Nanobody mutations against a DUF1934 domain-containing protein

The target is a DUF1934 domain-containing protein from Legeriomycetaceae: MENLITVQGMALLEEGESDVVALVFRILGNAKKEYRNGYYVTSESYSVNGKAHVTVQVVRDNQYRMLVIKCIKGVSEIKRGRISLIGYMSEYDYPNGMLICGQYSEFYTLDTKDKNAVPVGGSAFNNSTQISLVVETVARM

The starting nanobody, numbered sequentially along the chain: EVQLVESGGGLVQAGESLRLSCAASGSISRIAFAGWYRQPPGKQREGVAAIFFDGDTDYAESVKGRFAISKANAKNTVYLQMNSLRPEDTAVYYCKVARDIVQYWGQGTQVTVSS

Predicted complex (target, then binder):
Amino acid sequence: MENLITVQGMALLEEGESDVVALVFRILGNAKKEYRNGYYVTSESYSVNGKAHVTVQVVRDNQYRMLVIKCIKGVSEIKRGRISLIGYMSEYDYPNGMLICGQYSEFYTLDTKDKNAVPVGGSAFNNSTQISLVVETVARM
Amino acid sequence: EVQLVESGGGLVQAGESLRLSCAASGSISRIAFAGWYRQPPGKQREGVAAIFFDGDTDYAESVKGRFAISKANAKNTVYLQMNSLRPEDTAVYYCKVARDIVQYWGQGTQVTVSS
Repeated sequence: MENLITVQGMALLEEGESDVVALVFRILGNAKKEYRNGYYVTSESYSVNGKAHVTVQVVRDNQYRMLVIKCIKGVSEIKRGRISLIGYMSEYDYPNGMLICGQYSEFYTLDTKDKNAVPVGGSAFNNSTQISLVVETVARM
Repeated sequence: EVQLVESGGGLVQAGESLRLSCAASGSISRIAFAGWYRQPPGKQREGVAAIFFDGDTDYAESVKGRFAISKANAKNTVYLQMNSLRPEDTAVYYCKVARDIVQYWGQGTQVTVSS
């Protein structure tokens, strides 16, 4: 339970993509999506000009793609982030996707019939006030 | 498996241009990331230029306006155009491509810029 209070505190203090990555890893830990449970969690952080393009991959048993997370700096980047996440899910067959910044999370699922990622209804969350719902949503993925 | 081979390095005078090529043995359409890194003498490898899954690009501040990254999907090649070269651009240049969780590195090509 340490983790829900700590994760909520980090969401309140979050800025920049590197801070969002720390938030992501705490969410994953609380959702039991970690190495001790058979999950490989990797991140692609390519900071060339002090900016990071961060995609976090959650893969079970080093082969079954489960969740891809696109970290953005803030709500001003939501539209671009959605396009990038949807395309990434379709290209690499991720059944679940998450778009996150410090204040905000939303979730996607891949429709297997047409390979389109669609929003999960009711899953746009304020990370500061709804962090337990965010954790529960990740845990079910 | 994707193999990456850099070419186009060499010895040039300050102010001149070079174009580096990174030929991939497989498709580079819709890759997660392609980038150029460099290792100056006695220093750690540093990022130079990147192109991301969504086509956005980024550059180290020291090369902005002088270097340009691009890719030609039909040729499975990533390029780095380097203009207005300076002696401090002297380094071994490396290409990197990522396909989701799998990353590939080239062997490096030497660029030497004399004053």

All structures and binding outcomes here are computed predictions, with no measured affinities behind them.

What does F52D+V102N do to the starting nanobody? It brings a predicted gain and becomes the parent sequence, the design to beat. In CDR2, F52 lies against target Y46 and H53, whereas aspartate only grazes Y46. Nearby, binder D54 gains a hydrogen bond to target S84, though binder R30 loses its salt bridge to E91. Position 102 in CDR3 makes no lasting contact either way, and neither mutation can be credited alone.

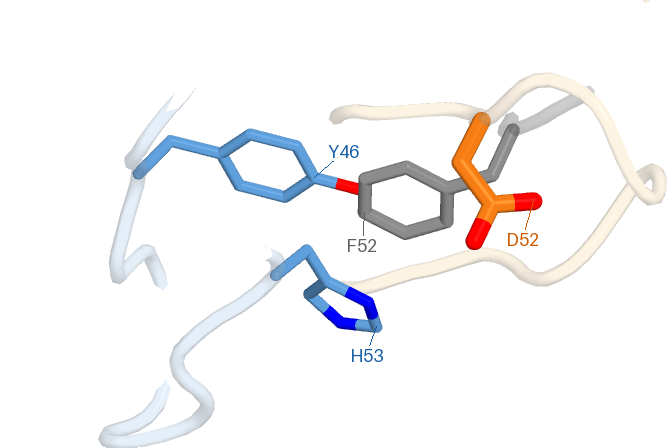
F52D near target Y46 and H53, with the old side chain gray, the new one orange and target residues blue. Each close-up shows one of several predicted models, with close polar atoms joined by dashes; some don't hold up in repeat predictions, and the text doesn't count them.

How does I31M+F53Y compare with this parent sequence? The result is a predicted loss. CDR1 position 31 just brushes target Y92 with either side chain. In CDR2, F53 rests against target G87, Y88, E91 and Y92; tyrosine adds a hydrogen bond to the G87 backbone but gives up Y92. That aromatic contact may be worth more, although the mutations are not separated.

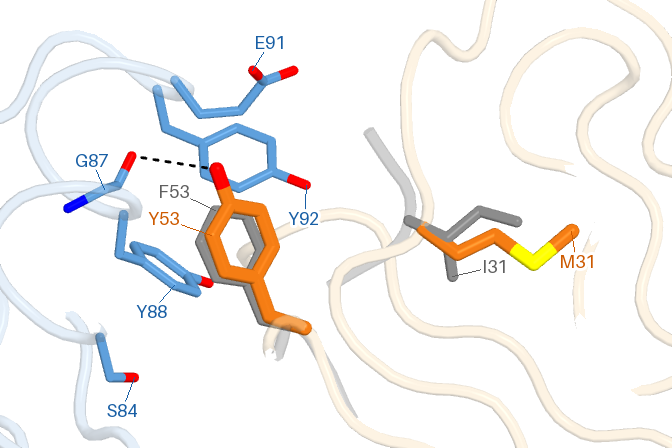
F53Y and I31M with target G87, Y88, E91 and Y92.

What happens with D100E in CDR3? A large loss is predicted. Binder D100 forms a salt bridge with target R65, hydrogen-bonds to Y88 and Y94, and nestles against those rings and Y92. With glutamate, the complex cannot be modelled reliably. Since the charge is unchanged, the extra methylene probably misplaces the carboxylate.

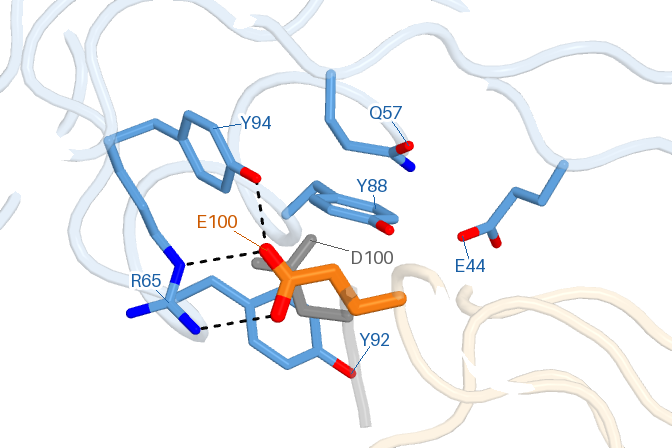
D100E among target R65, Y88, Y92 and Y94.

And D100S? This gives a predicted loss. Serine keeps contact with target Y92 and the hydrogen bond to Y94, but loses R65 and Y88. A small polar group seems to fit without replacing the charge.

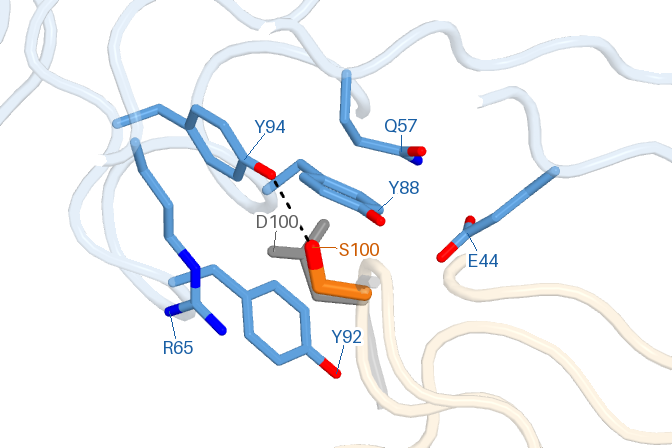
D100S near target R65, Y88, Y92 and Y94, with the old binder overlaid on the new pose.

What comes of F33Y+N102V? Predicted binding is essentially unchanged, so the parent sequence stays. In CDR1, tyrosine preserves F33's contact with target Y46, reaches E44 and hydrogen-bonds to T55, with no net benefit. Binder position 102 still has no stable partner.

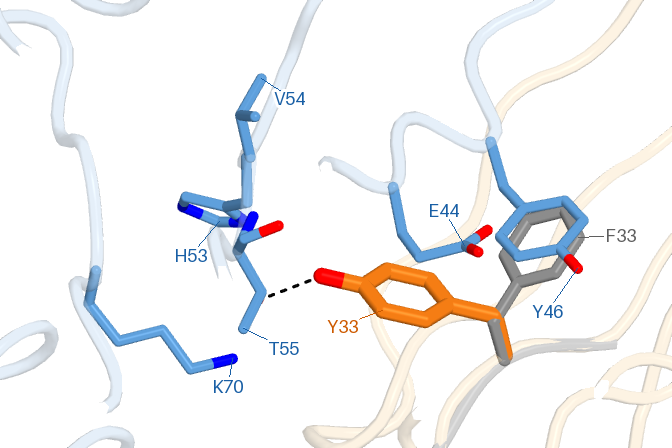
F33Y beside target E44, Y46 and T55.

How does D100V fare? It suffers a large predicted loss, and no dependable binding pose emerges. Branched, nonpolar valine can supply neither aspartate's salt bridge to target R65 nor its side-chain hydrogen bonds to Y88 and Y94.

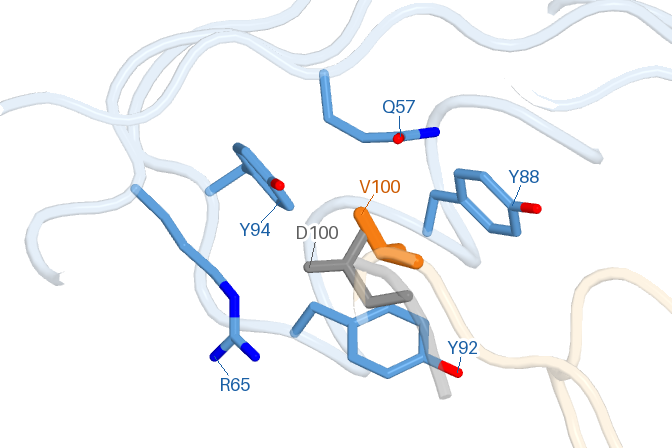
D100V with target R65, Y88, Y92 and Y94.

What is the effect of R30H+I31P in CDR1? The pair yields a large predicted gain and becomes the parent sequence. Like arginine, H30 lies against target E91 and makes a backbone hydrogen bond to Y92, while P31, like isoleucine, only skims Y92. The additions are elsewhere: binder A32 trades side-on contact with Y92 for Y46, binder D58 hydrogen-bonds to S47, and binder R99 forms a salt bridge with E91. Proline may hold the loop in a favorable shape, but this trial cannot divide the credit.

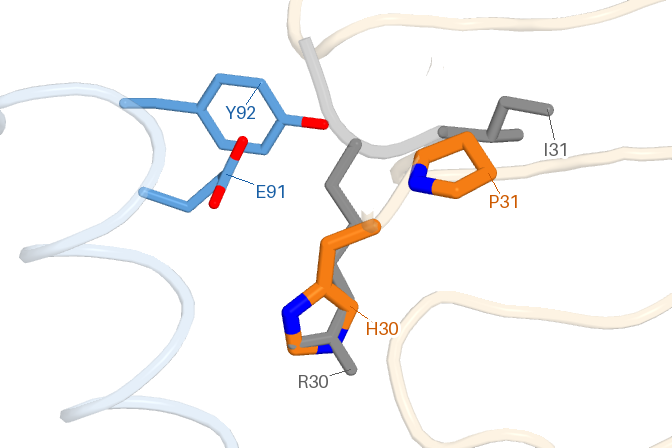
R30H and I31P beside target E91 and Y92.

Where does D58S in CDR2 lead? To a predicted gain, and it is carried into the parent sequence. Aspartate hydrogen-bonds to target S47 and the backbone of V48 and N49. Serine keeps only contact with S47 and the bond to V48, so the contacts do not explain the improvement. Perhaps a neutral group is cheaper to shield from water against this loop.

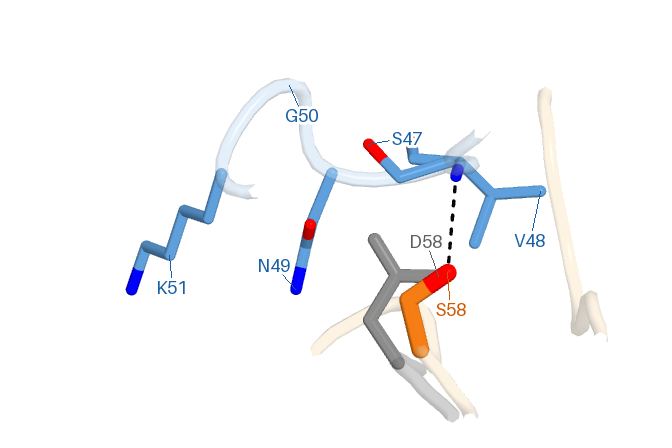
D58S against target S47, V48 and N49.

What about A32K+D100V? The predicted loss is large, with no trustworthy model of the complex. Binder A32 sits against target Y46 and Y88, where lysine may be too long. D100, which now also hydrogen-bonds to target Q57 and, through its backbone, Y46, is replaced by a residue already costly alone, so lysine's share is unknown.

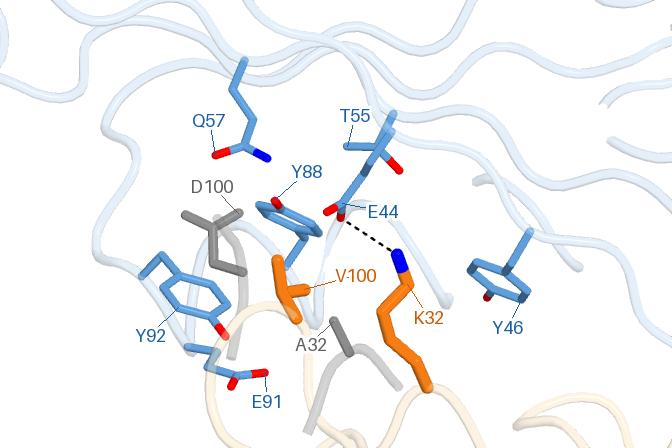
D100V and A32K among target Y46, Q57, Y88 and Y92.

How does D56I+R99L turn out? It incurs a large predicted loss, leaving the pose uncertain. In the parent sequence, CDR2's D56 forms a salt bridge with target R80, while CDR3's R99 forms one with E91 and leans on Y92. Hydrophobic replacements cannot pair with those charges, though either mutation could be the main cause.

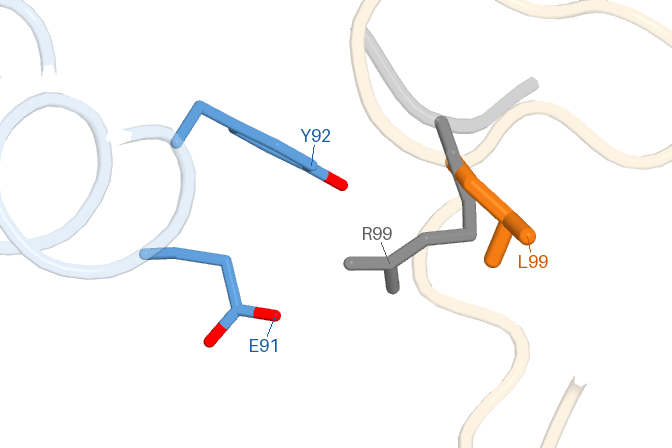
R99L near target E91 and Y92, with the variant overlaid on the earlier design's pose.

What follows from D52E+Y59M in CDR2? A large predicted loss follows. Binder D52 only grazes target Y46 and A52, whereas the longer glutamate hydrogen-bonds to target H53 and forms a salt bridge with K70. Binder position 59 stays marginal beside V48 and N49. The pose shifts, and binder A32, F33 and D54 lose their links to Y46, S47 and S84, respectively. The new bonds may come at the expense of the overall fit.

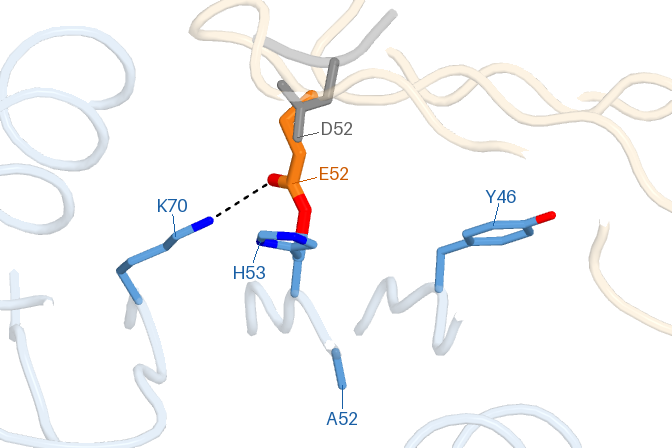
D52E with target Y46, A52, H53 and K70.

What does D54N+D100E do? It produces a large predicted loss, and the nanobody cannot be placed with confidence. CDR2's D54 hydrogen-bonds to target S84, which asparagine could do in principle. D100E was very costly alone, so this says little about position 54.

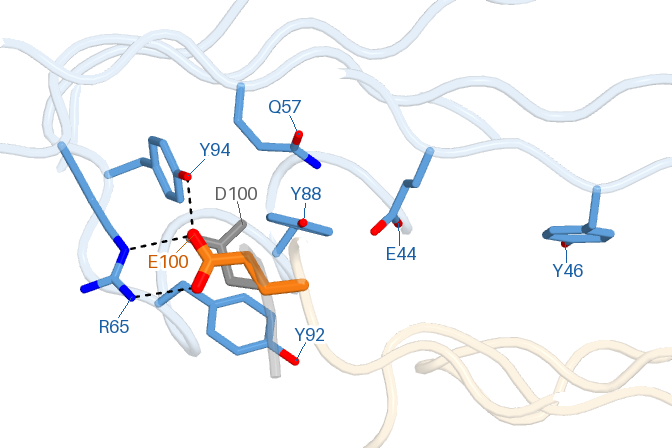
D100E near target Q57, R65, Y88 and Y94.

And R99W+D100E? Here too, the prediction is a large loss. Binder W99 touches target E91 and Y92 but cannot form arginine's salt bridge. Binder E100 keeps the salt bridge to R65 yet loses the hydrogen bonds to Y46, Q57, Y88 and Y94, suggesting that reaching R65 is not enough.

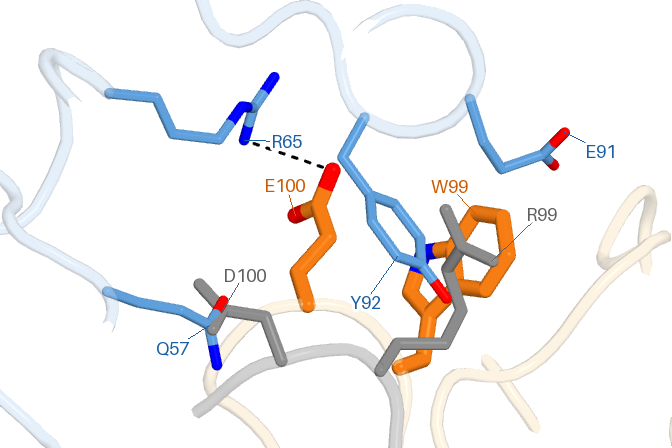
D100E and R99W with target Q57, R65, E91 and Y92, the old binder overlaid on the new pose.

How does F33D+D100R compare? It shows a large predicted loss and no credible pose. Binder D33 removes the ring lying against target Y46, S47 and V48, while R100 puts a bulky positive group where aspartate paired with target R65. Either could plausibly disrupt the interface.

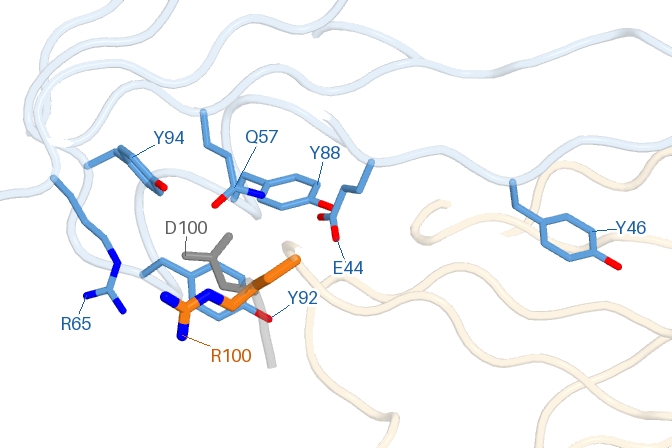
D100R among target Y46, R65, Y88 and Y94.

What happens with F33L alone? It causes a large predicted loss. Leucine touches target E44 and Y46 but leaves S47 and V48. Binder A32 also loses Y46, S58 its bond to V48, and R99 its salt bridge. Since tyrosine was tolerated here, a flat aromatic ring seems to matter beyond simple hydrophobicity.

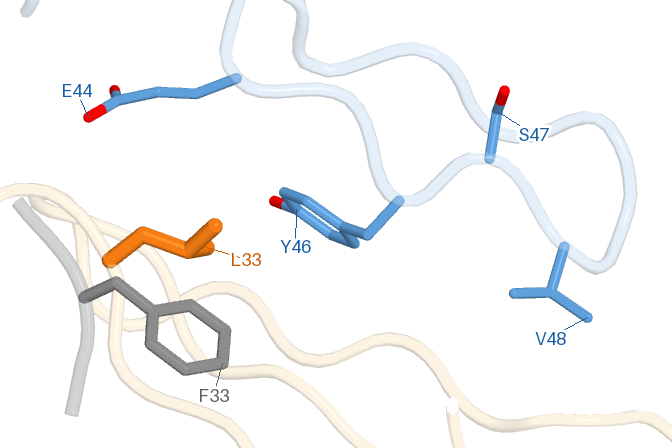
F33L beside target E44, Y46, S47 and V48.

What is the effect of P31I? The reversion carries a large predicted loss. Both side chains hardly reach target Y92, yet binder A32, F33 and F53 lose contact with Y46, S47 and Y92, respectively. This isolates proline's contribution, which probably comes from restraining the CDR1 backbone and positioning its neighbors.

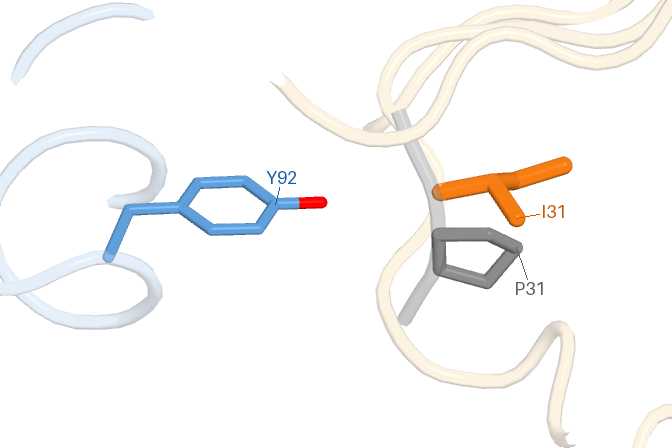
P31I next to target Y92.

How does D52F+D100N fare? A large loss is predicted. Binder F52 adds contact with target Y46, K51 and H53. N100 retains Y92 and Y94 but loses Y46, Q57, R65 and Y88. Asparagine is about aspartate's size, which points to the missing charge, although the restored phenylalanine may contribute.

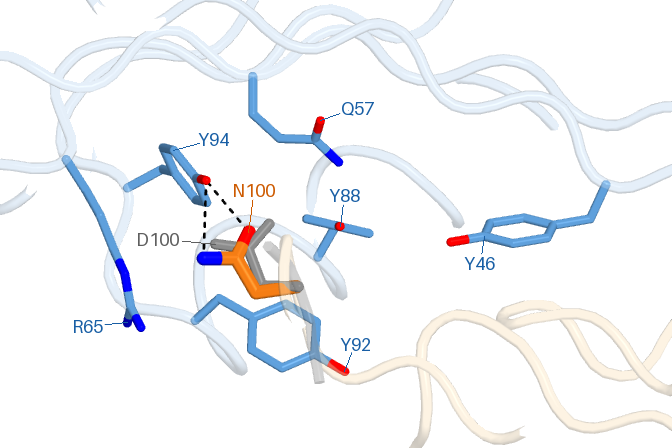
D100N with target Q57, R65, Y88, Y92 and Y94.

What comes of A32T+R99Y? The outcome is a large predicted loss. Binder T32 hydrogen-bonds to target Y88 but loses alanine's contact with Y46 and backbone bond to Y92. Y99 stays against Y92 without the salt bridge to E91, and binder D100 loses its backbone bond to Y46. Crowding at 32, lost charge at 99, or both may be responsible.

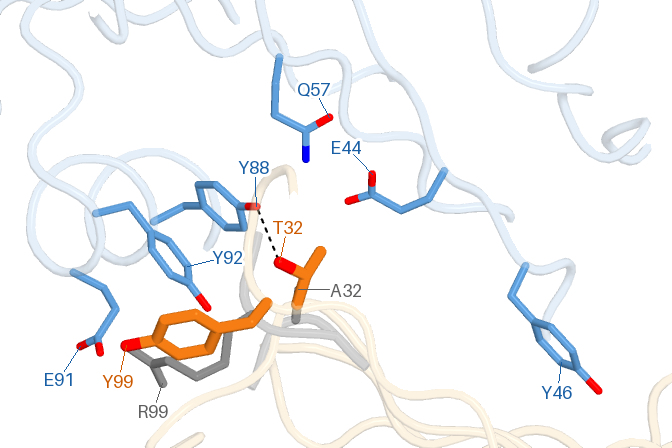
A32T and R99Y among target Y46, Y88, E91 and Y92.

The best design carries R30H+I31P+F52D+D58S+V102N, with a large predicted gain over the start and a confidently modelled interface: EVQLVESGGGLVQAGESLRLSCAASGSISHPAFAGWYRQPPGKQREGVAAIDFDGDTSYAESVKGRFAISKANAKNTVYLQMNSLRPEDTAVYYCKVARDINQYWGQGTQVTVSS

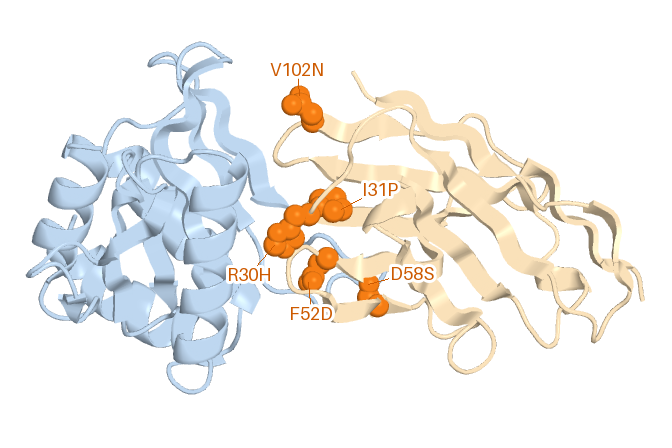
The whole final complex, target pale blue and binder pale orange, with side chains that differ from the start as orange spheres.

Above all, the predictions favor aspartate at binder position 100, where its length and charge appear to suit target R65, Q57, Y88 and Y94. They also favor an aromatic ring at 33 against target Y46, proline at 31 to shape CDR1, and small, neutral serine at 58 beside target S47 and V48.

Support for other binder positions is less direct, coming from combined mutations: alanine at 32 against target Y46 and Y88, phenylalanine at 53 and histidine at 30 against the helix bearing E91 and Y92, aspartate at 52, and the salt bridges from R99 to target E91 and D56 to target R80. The predictions argue against lengthening or neutralizing D100, removing the ring at 33 or the proline at 31, and pursuing extra hydrogen bonds that disturb the existing fit.